# Substitutions in a nanobody against a Nocardia DUF4254 protein

A largely helical protein surface that mixes hydrophobic, polar and charged groups poses a problem of balance. A binder must cover the greasy side chains while finding partners for any polar groups that it shields from water. The DUF4254 domain-containing protein from Nocardia presented such a site.

Target sequence: MRTSTRTLRPARLTDPSESLFPTGEALLSAIRGHHVGPHPLTSIAYQFGQLHQQQHLHGPARPVCPCRAELSRQTDLWVVDHVPPPHPEATLHSETLATVIDRLAVQQVQAFHLLMNAEPSDPIVHAAWYRLAELVDDYTDLTAAVAHRSRRLPCTARP

Starting nanobody: EVQLVESGGGLVQPGGSLRLSCAASGFTFSDYYMSWVRQAPGKGLEWIGRISDDGNTKYNPSLESLVTISRDNSKNTLYLQMNSLRAEDTATYYCARIGLRFSRRSPSPFDYWGQGTTVTVSS

Here is the predicted structure of the unmutated complex.
Amino acid sequence: MRTSTRTLRPARLTDPSESLFPTGEALLSAIRGHHVGPHPLTSIAYQFGQLHQQQHLHGPARPVCPCRAELSRQTDLWVVDHVPPPHPEATLHSETLATVIDRLAVQQVQAFHLLMNAEPSDPIVHAAWYRLAELVDDYTDLTAAVAHRSRRLPCTARP
Amino acid sequence: EVQLVESGGGLVQPGGSLRLSCAASGFTFSDYYMSWVRQAPGKGLEWIGRISDDGNTKYNPSLESLVTISRDNSKNTLYLQMNSLRAEDTATYYCARIGLRFSRRSPSPFDYWGQGTTVTVSS
Repeated sequence: MRTSTRTLRPARLTDPSESLFPTGEALLSAIRGHHVGPHPLTSIAYQFGQLHQQQHLHGPARPVCPCRAELSRQTDLWVVDHVPPPHPEATLHSETLATVIDRLAVQQVQAFHLLMNAEPSDPIVHAAWYRLAELVDDYTDLTAAVAHRSRRLPCTARP
Repeated sequence: EVQLVESGGGLVQPGGSLRLSCAASGFTFSDYYMSWVRQAPGKGLEWIGRISDDGNTKYNPSLESLVTISRDNSKNTLYLQMNSLRAEDTATYYCARIGLRFSRRSPSPFDYWGQGTTVTVSS
């Protein structure tokens, strides 16, 4: 039972932006179909990006496939397999990692659509990019806290 | 360190044409949307247009017939072609990168700017 604590000894786990989770920048790049690296979460982010591009183009919420639920399940399984158990005093985050990544993808698709279609001075473009920045910061803070075991994700996926 | 260096400015006669260049370094240029912005003396910033990572453009409607934005991702270079120039087009022209992640302190999605190149339209 002890431990995979040996896997947590490297000083790297004190670096908030390293190793266990892709950076927010890597996720955003993957969502757009650029630089989809080997990390399973970047592959999942790419697929969320494709899902939301299709929904944006079609307007009505016609299911392209059951991909959202499957992508969420894949994300939950990855979390169970790879994220270290939280400390007993870790605080509970209100959303699953899948929900966080899904929201990033939705907002990035929306932000880039507005950038290319709104009037140049329209404050709606600023608002969309401000919201995207908030979500990226939230992801970064959450994943750092989870990697340091001070935050727990609500995922309890069944294998 | 992100760097954007504009070039190609100078004196041009009314009715003339000019192509500005923006050399990019310190980042993966092909991942980013880019923009051109200008500032006439004593005036505020005026957006000229945006170009997506794969070359789709959107222009300020008042300038659309006069400008063309393009990019060469293999040379890390952004271009602005301007035609039928008039005295009112006298300005400093800036290349700007549109960030993947926006700073809450900025009123727009532009995260890095060049130093600008000056275009003077005068006989």

All structures and binding outcomes here were computed, and none was measured. Each variant added one substitution to the baseline, meaning the best design up to that point. Residues were numbered sequentially along each chain, without an antibody numbering scheme.

## R104Y

Replacing arginine with tyrosine at CDR3 position 104 left predicted affinity about the same. The model could not place either the starting nanobody or this variant reliably on the target, so there were no contacts to interpret. The starting design remained the baseline.

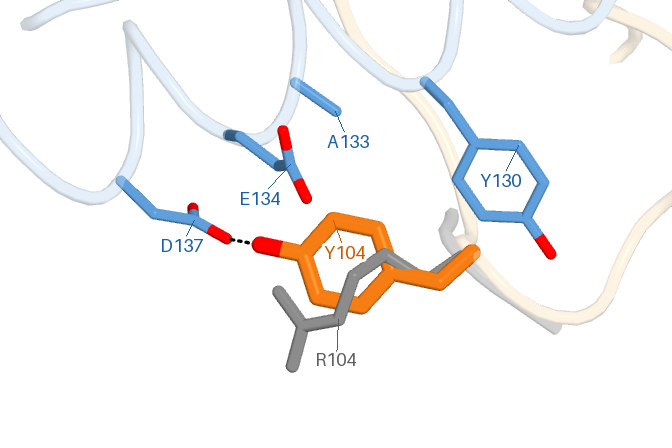
R104Y near target Y130, A133, E134 and D137, with the old side chain in gray, the new one in orange and target residues in blue. In every panel, a dashed line is a polar contact in that particular model; the text follows the consensus of the predictions, so the two can differ.

## K58L

Computed binding went down with K58L in CDR2, and lysine was kept. Leucine removed a positive charge and a hydrogen bond donor, but with both poses uncertain, the cost could not be traced to a contact.

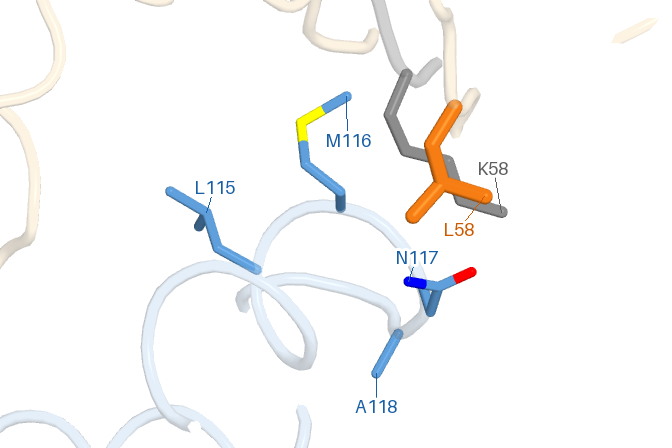
K58L beside target L115, M116, N117 and A118.

## F102I

The CDR3 substitution F102I made the nanobody more likely to bind, by the model. A credible pose now emerged, with I102 resting against target L28, W129, L132 and A133. Both side chains are hydrophobic, so the gain may have come from shape, with compact, branched isoleucine fitting this nonpolar patch better than a broad ring. This variant became the baseline.

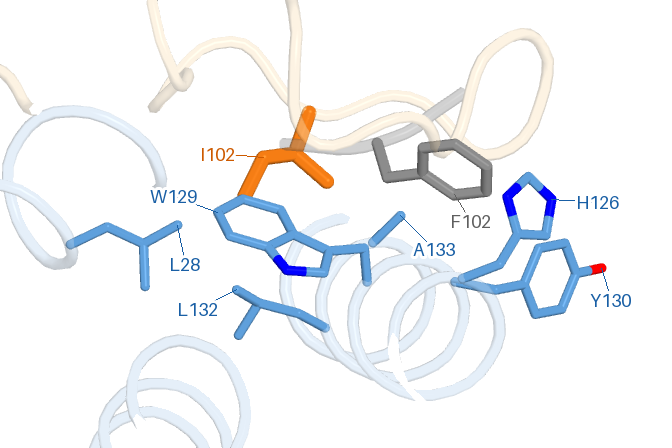
F102I among target L28, W129, L132 and A133.

## S103Y

Predicted affinity decreased when the next CDR3 residue, S103, became tyrosine. Serine had only grazed target A133, and tyrosine made similarly faint contact with Y130 and A133. The ring apparently added bulk without finding a useful surface to cover, and serine stayed.

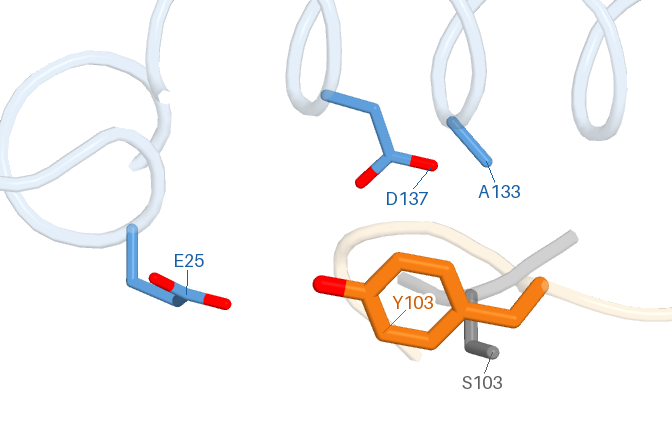
S103Y with target E25, A133 and D137.

## S108R

S108R, also in CDR3, was predicted to be very harmful. Serine had sat just within reach of target H126, whereas the arginine variant had no dependable pose. A long, charged side chain may have crowded the interface or altered the loop, and the substitution was dropped.

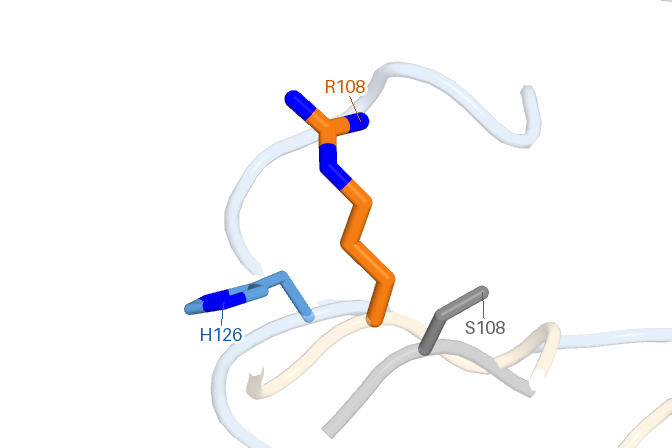
S108R near target H126.

## F110I

Computed binding held roughly steady with F110I in CDR3. Phenylalanine had leaned on target P120, while isoleucine found no consistent partner. Binder Y33 also lost contact with target R32, as did binder L100 with target S29. These contacts seemed dispensable here, but without a gain the baseline kept F110.

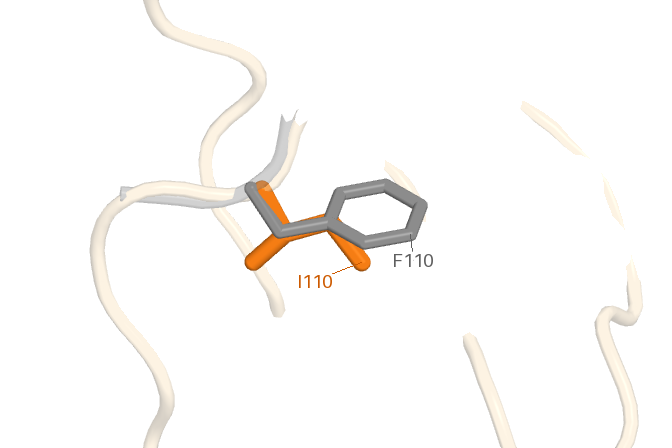
F110I, with the old binder laid onto the new pose and no target residue close enough to draw.

## R104W

With tryptophan at position 104, the model judged the nanobody less likely to bind. In the baseline, R104 lay against target Y130, A133 and E134 and formed a salt bridge with D137. The variant could not be placed with confidence. Arginine, which was retained, plausibly suited this acidic stretch better than a bulky neutral ring. The earlier tolerance of tyrosine had come in a design with no settled pose to lose.

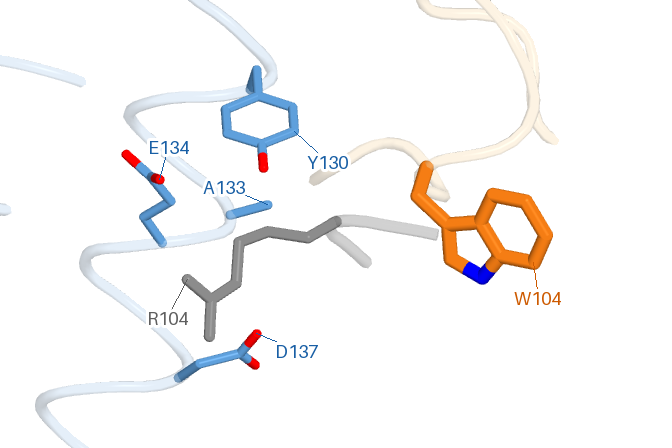
R104W beside target Y130, A133, E134 and D137.

## R50M

Predicted affinity increased with R50M in CDR2. Arginine had donated hydrogen bonds to the backbone of target L115 and A118 and touched L115, M116 and P120. Methionine kept only the packing against L115 and M116. The nanobody shifted, however, so that binder K58 took over both backbone bonds and binder I102 reached target V136.

The move cost binder D31 its hydrogen bond to target H35, and target R32 lost both its packing with binder Y33 and its salt bridge with binder D53. A flexible nonpolar residue beside two hydrophobic ones, with lysine serving the backbone, apparently outweighed those losses. R50M joined F102I in the baseline.

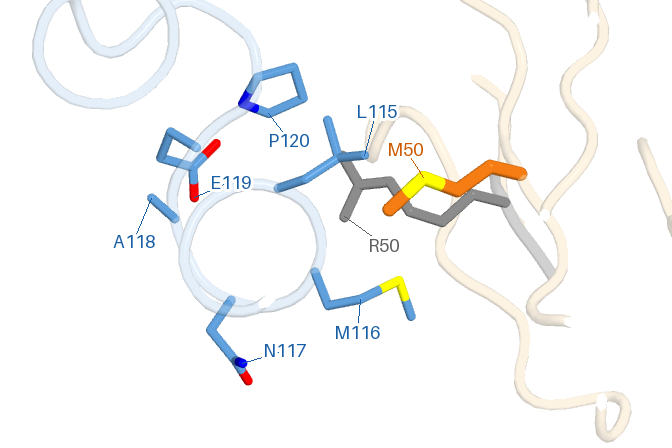
R50M with target L115, M116, A118 and P120.

## P109F

P109F in CDR3 was predicted to be harmless but offered no gain, so proline stayed. Phenylalanine preserved the contacts with target L115 and W129 and added V125 and H126. As the pose moved, binder D31 formed hydrogen bonds with target R32 and H35 in place of H34, and binder D53 regained its salt bridge. Binder L100 and R101 meanwhile left target S29 and E25, respectively. The gains and losses may have cancelled.

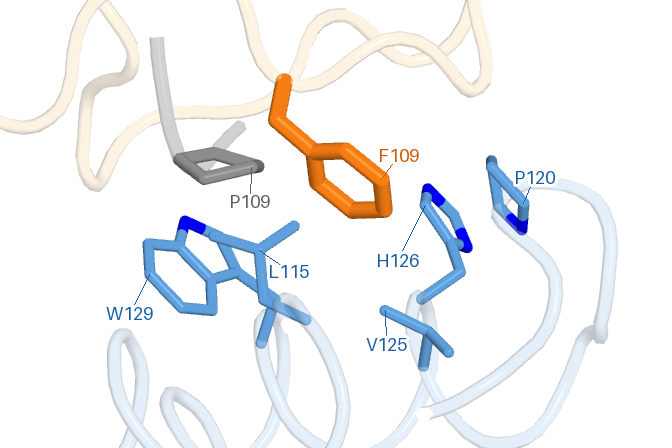
P109F among target L115, V125, H126 and W129.

## Y33Q

Computed binding fell sharply with Y33Q in CDR1. Tyrosine had covered target F112 and M116, whereas glutamine met H34 in a shifted pose. Binder W47, M50 and L100 found new contacts, but M50 left target L115 and binder K58 lost its backbone bonds. The aromatic ring probably helped seat the nanobody on the hydrophobic surface in a way that a polar amide could not. Y33 was kept.

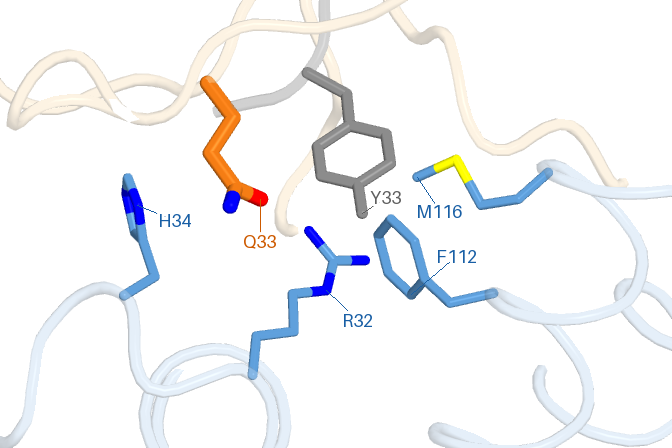
Y33Q with target R32, H34, F112 and M116.

## D53H

The CDR2 variant D53H was much less likely to bind, by the model, and was set aside. Aspartate had merely brushed target H34 and histidine had no stable contact, so local interactions did not explain the drop. The cause may have been indirect. Although binder R104 and P107 gained packing, K58 lost its bond to target L115, I102 left target V136, and the R104 backbone lost its bond to target D137.

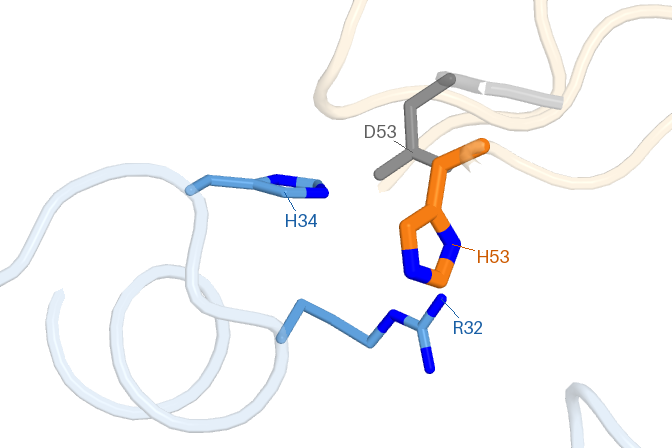
D53H near target R32 and H34.

## R104S

Shortening binder R104 to serine lowered predicted affinity. In this baseline, arginine packed against target E134 and D137 and formed salt bridges with D137 and D138. Serine preserved the backbone hydrogen bond to D137 and added one from its side chain. That seemed too little to replace the reach and charge of arginine, which stayed.

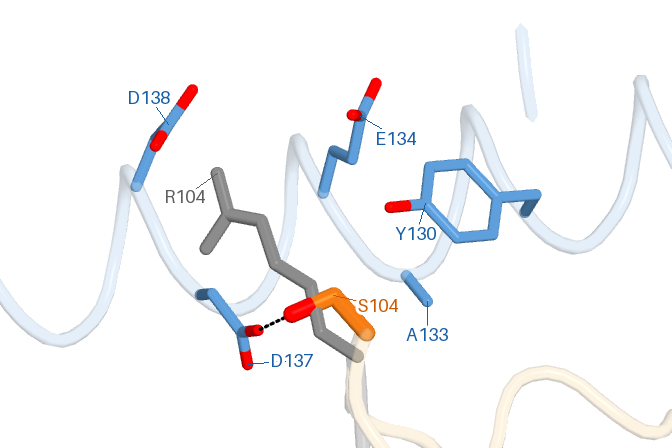
R104S beside target E134, D137 and D138.

## K58I

Predicted affinity decreased steeply with K58I. Lysine had lain along target M116 while hydrogen bonding to the backbone of L115 and A118. The isoleucine side chain cannot donate such bonds, which may explain why the model no longer settled on a pose. The baseline was unchanged.

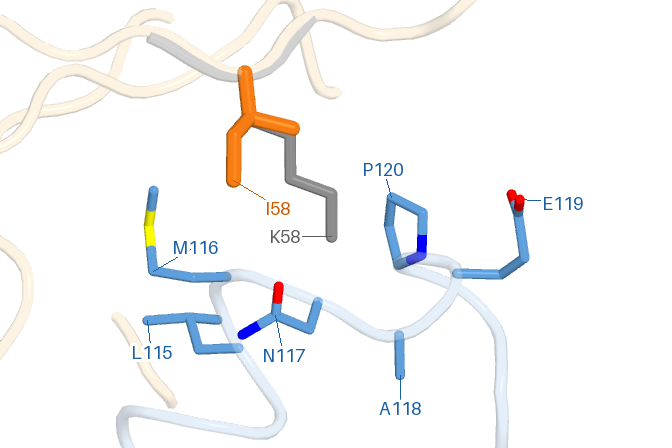
K58I laid onto the earlier design's pose, near target L115, M116 and A118.

## I98W

Enlarging CDR3 residue I98 to tryptophan sent computed binding far down. Isoleucine had nestled against target F112 and L115, and the variant lacked a trustworthy pose. Tryptophan is also hydrophobic, so its size or shape was the likelier problem. I98 was retained.

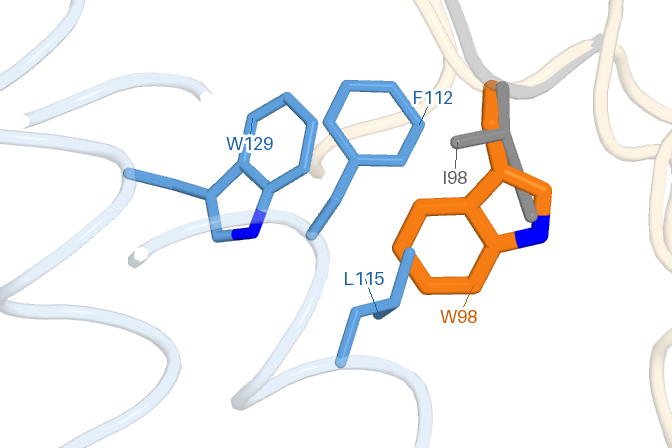
I98W laid onto the earlier design's pose, with target F112, L115 and W129.

## R101K

R101K in CDR3 left the nanobody about as likely to bind, by the model. Arginine had packed against target E25, which lysine only skimmed. Either a positive charge near that glutamate was enough or the contact mattered little. The baseline kept arginine.

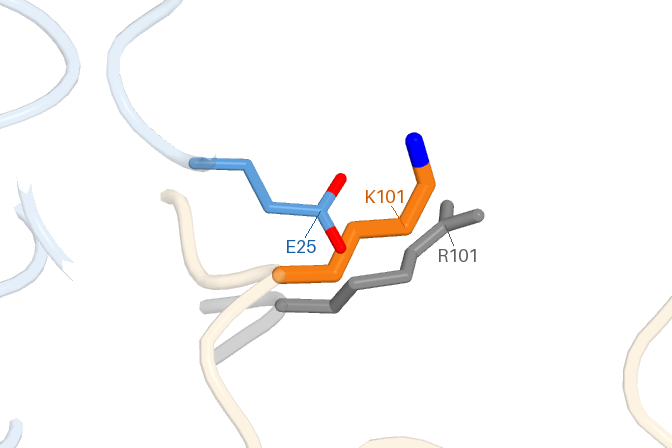
R101K near target E25.

## D31K

Reversing a CDR1 charge with D31K made little difference to computed binding. Both residues touched target H34 and hydrogen bonded to it through their own backbone, which probably explained the tolerance. In the shifted pose, binder Y32, W47 and K58 gained packing with target H34, E119 and A118, respectively, while binder L100 left target S29. K58 also lost its backbone bonds, suggesting that other contacts could sometimes compensate for them. D31K was not carried forward.

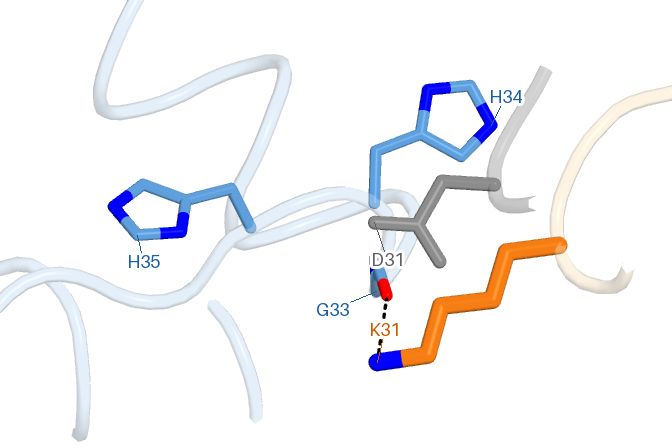
D31K beside target G33, H34 and H35.

## L100T

L100T in CDR3 was predicted to be helpful. Threonine maintained leucine's contacts with target L28 and S29 and added a hydrogen bond to S29. With both a methyl and a hydroxyl group, it plausibly matched this partly polar spot better. Elsewhere, binder Y32 reached target H34 and binder K58 gained a bond to the backbone of target M116, although binder I102 left target V136. The substitution entered the baseline.

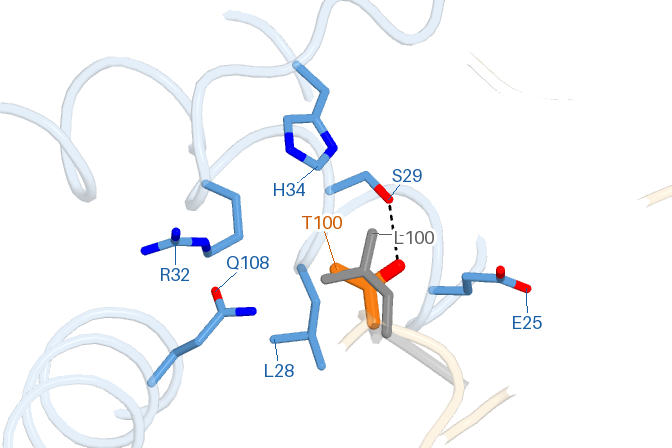
L100T among target E25, L28, S29 and R32.

## K58I on the L100T baseline

Repeated on the new baseline, K58I again caused a large fall in computed binding and was rejected. This time a pose was available to inspect. Isoleucine still touched target M116, but the bonds to the backbone of L115, M116 and A118 were gone. The nanobody shifted, binder D31 and Y32 lost their packing against target H34, and binder Y33 left M116. Together with K58L, this suggested that a hydrocarbon side chain could not stand in for lysine's amino group.

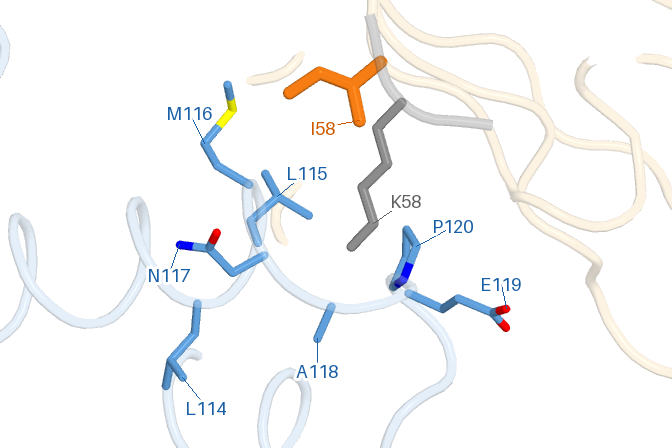
K58I with target L115, M116, A118 and their neighbors.

## The design with R50M, L100T and F102I

The best design combined R50M, L100T and F102I. By the model, it was far more likely to bind than the starting nanobody, and its interface was predicted with confidence.

Final sequence: EVQLVESGGGLVQPGGSLRLSCAASGFTFSDYYMSWVRQAPGKGLEWIGMISDDGNTKYNPSLESLVTISRDNSKNTLYLQMNSLRAEDTATYYCARIGTRISRRSPSPFDYWGQGTTVTVSS

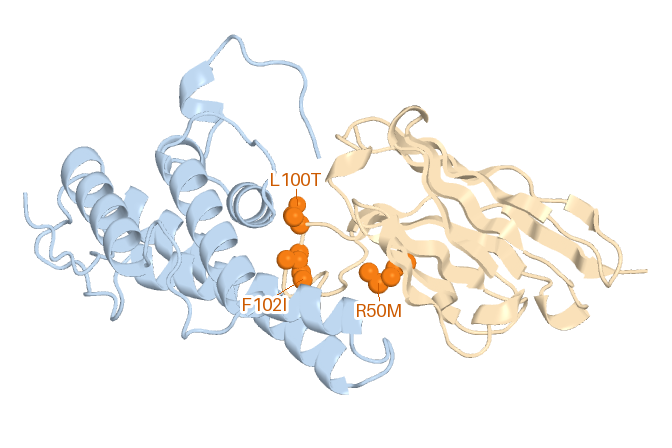
The whole final complex, with the target in pale blue, the binder in pale orange and the side chains that differ from the start as orange spheres.

## What the predictions favored

The predictions favored hydrophobic cover for target F112, L115 and M116, supplied by an aromatic ring at binder position 33 and medium-sized nonpolar residues at 50 and 98. Beside them, lysine at 58 offered a long hydrogen bond donor to the target backbone. In CDR3, the model preferred small, polar threonine at 100 for target S29, branched isoleucine at 102 for the patch around target W129, and arginine at 104 along the acidic stretch near target D137. In the final pose, that arginine contributed packing and a backbone bond, without its earlier salt bridges.

Binder positions 31, 101, 109 and 110 each tolerated the one substitution tried. The predictions argued against bulkier residues at 53, 98, 103 and 108, glutamine at 33, tryptophan or serine at 104, and aliphatic replacements for K58.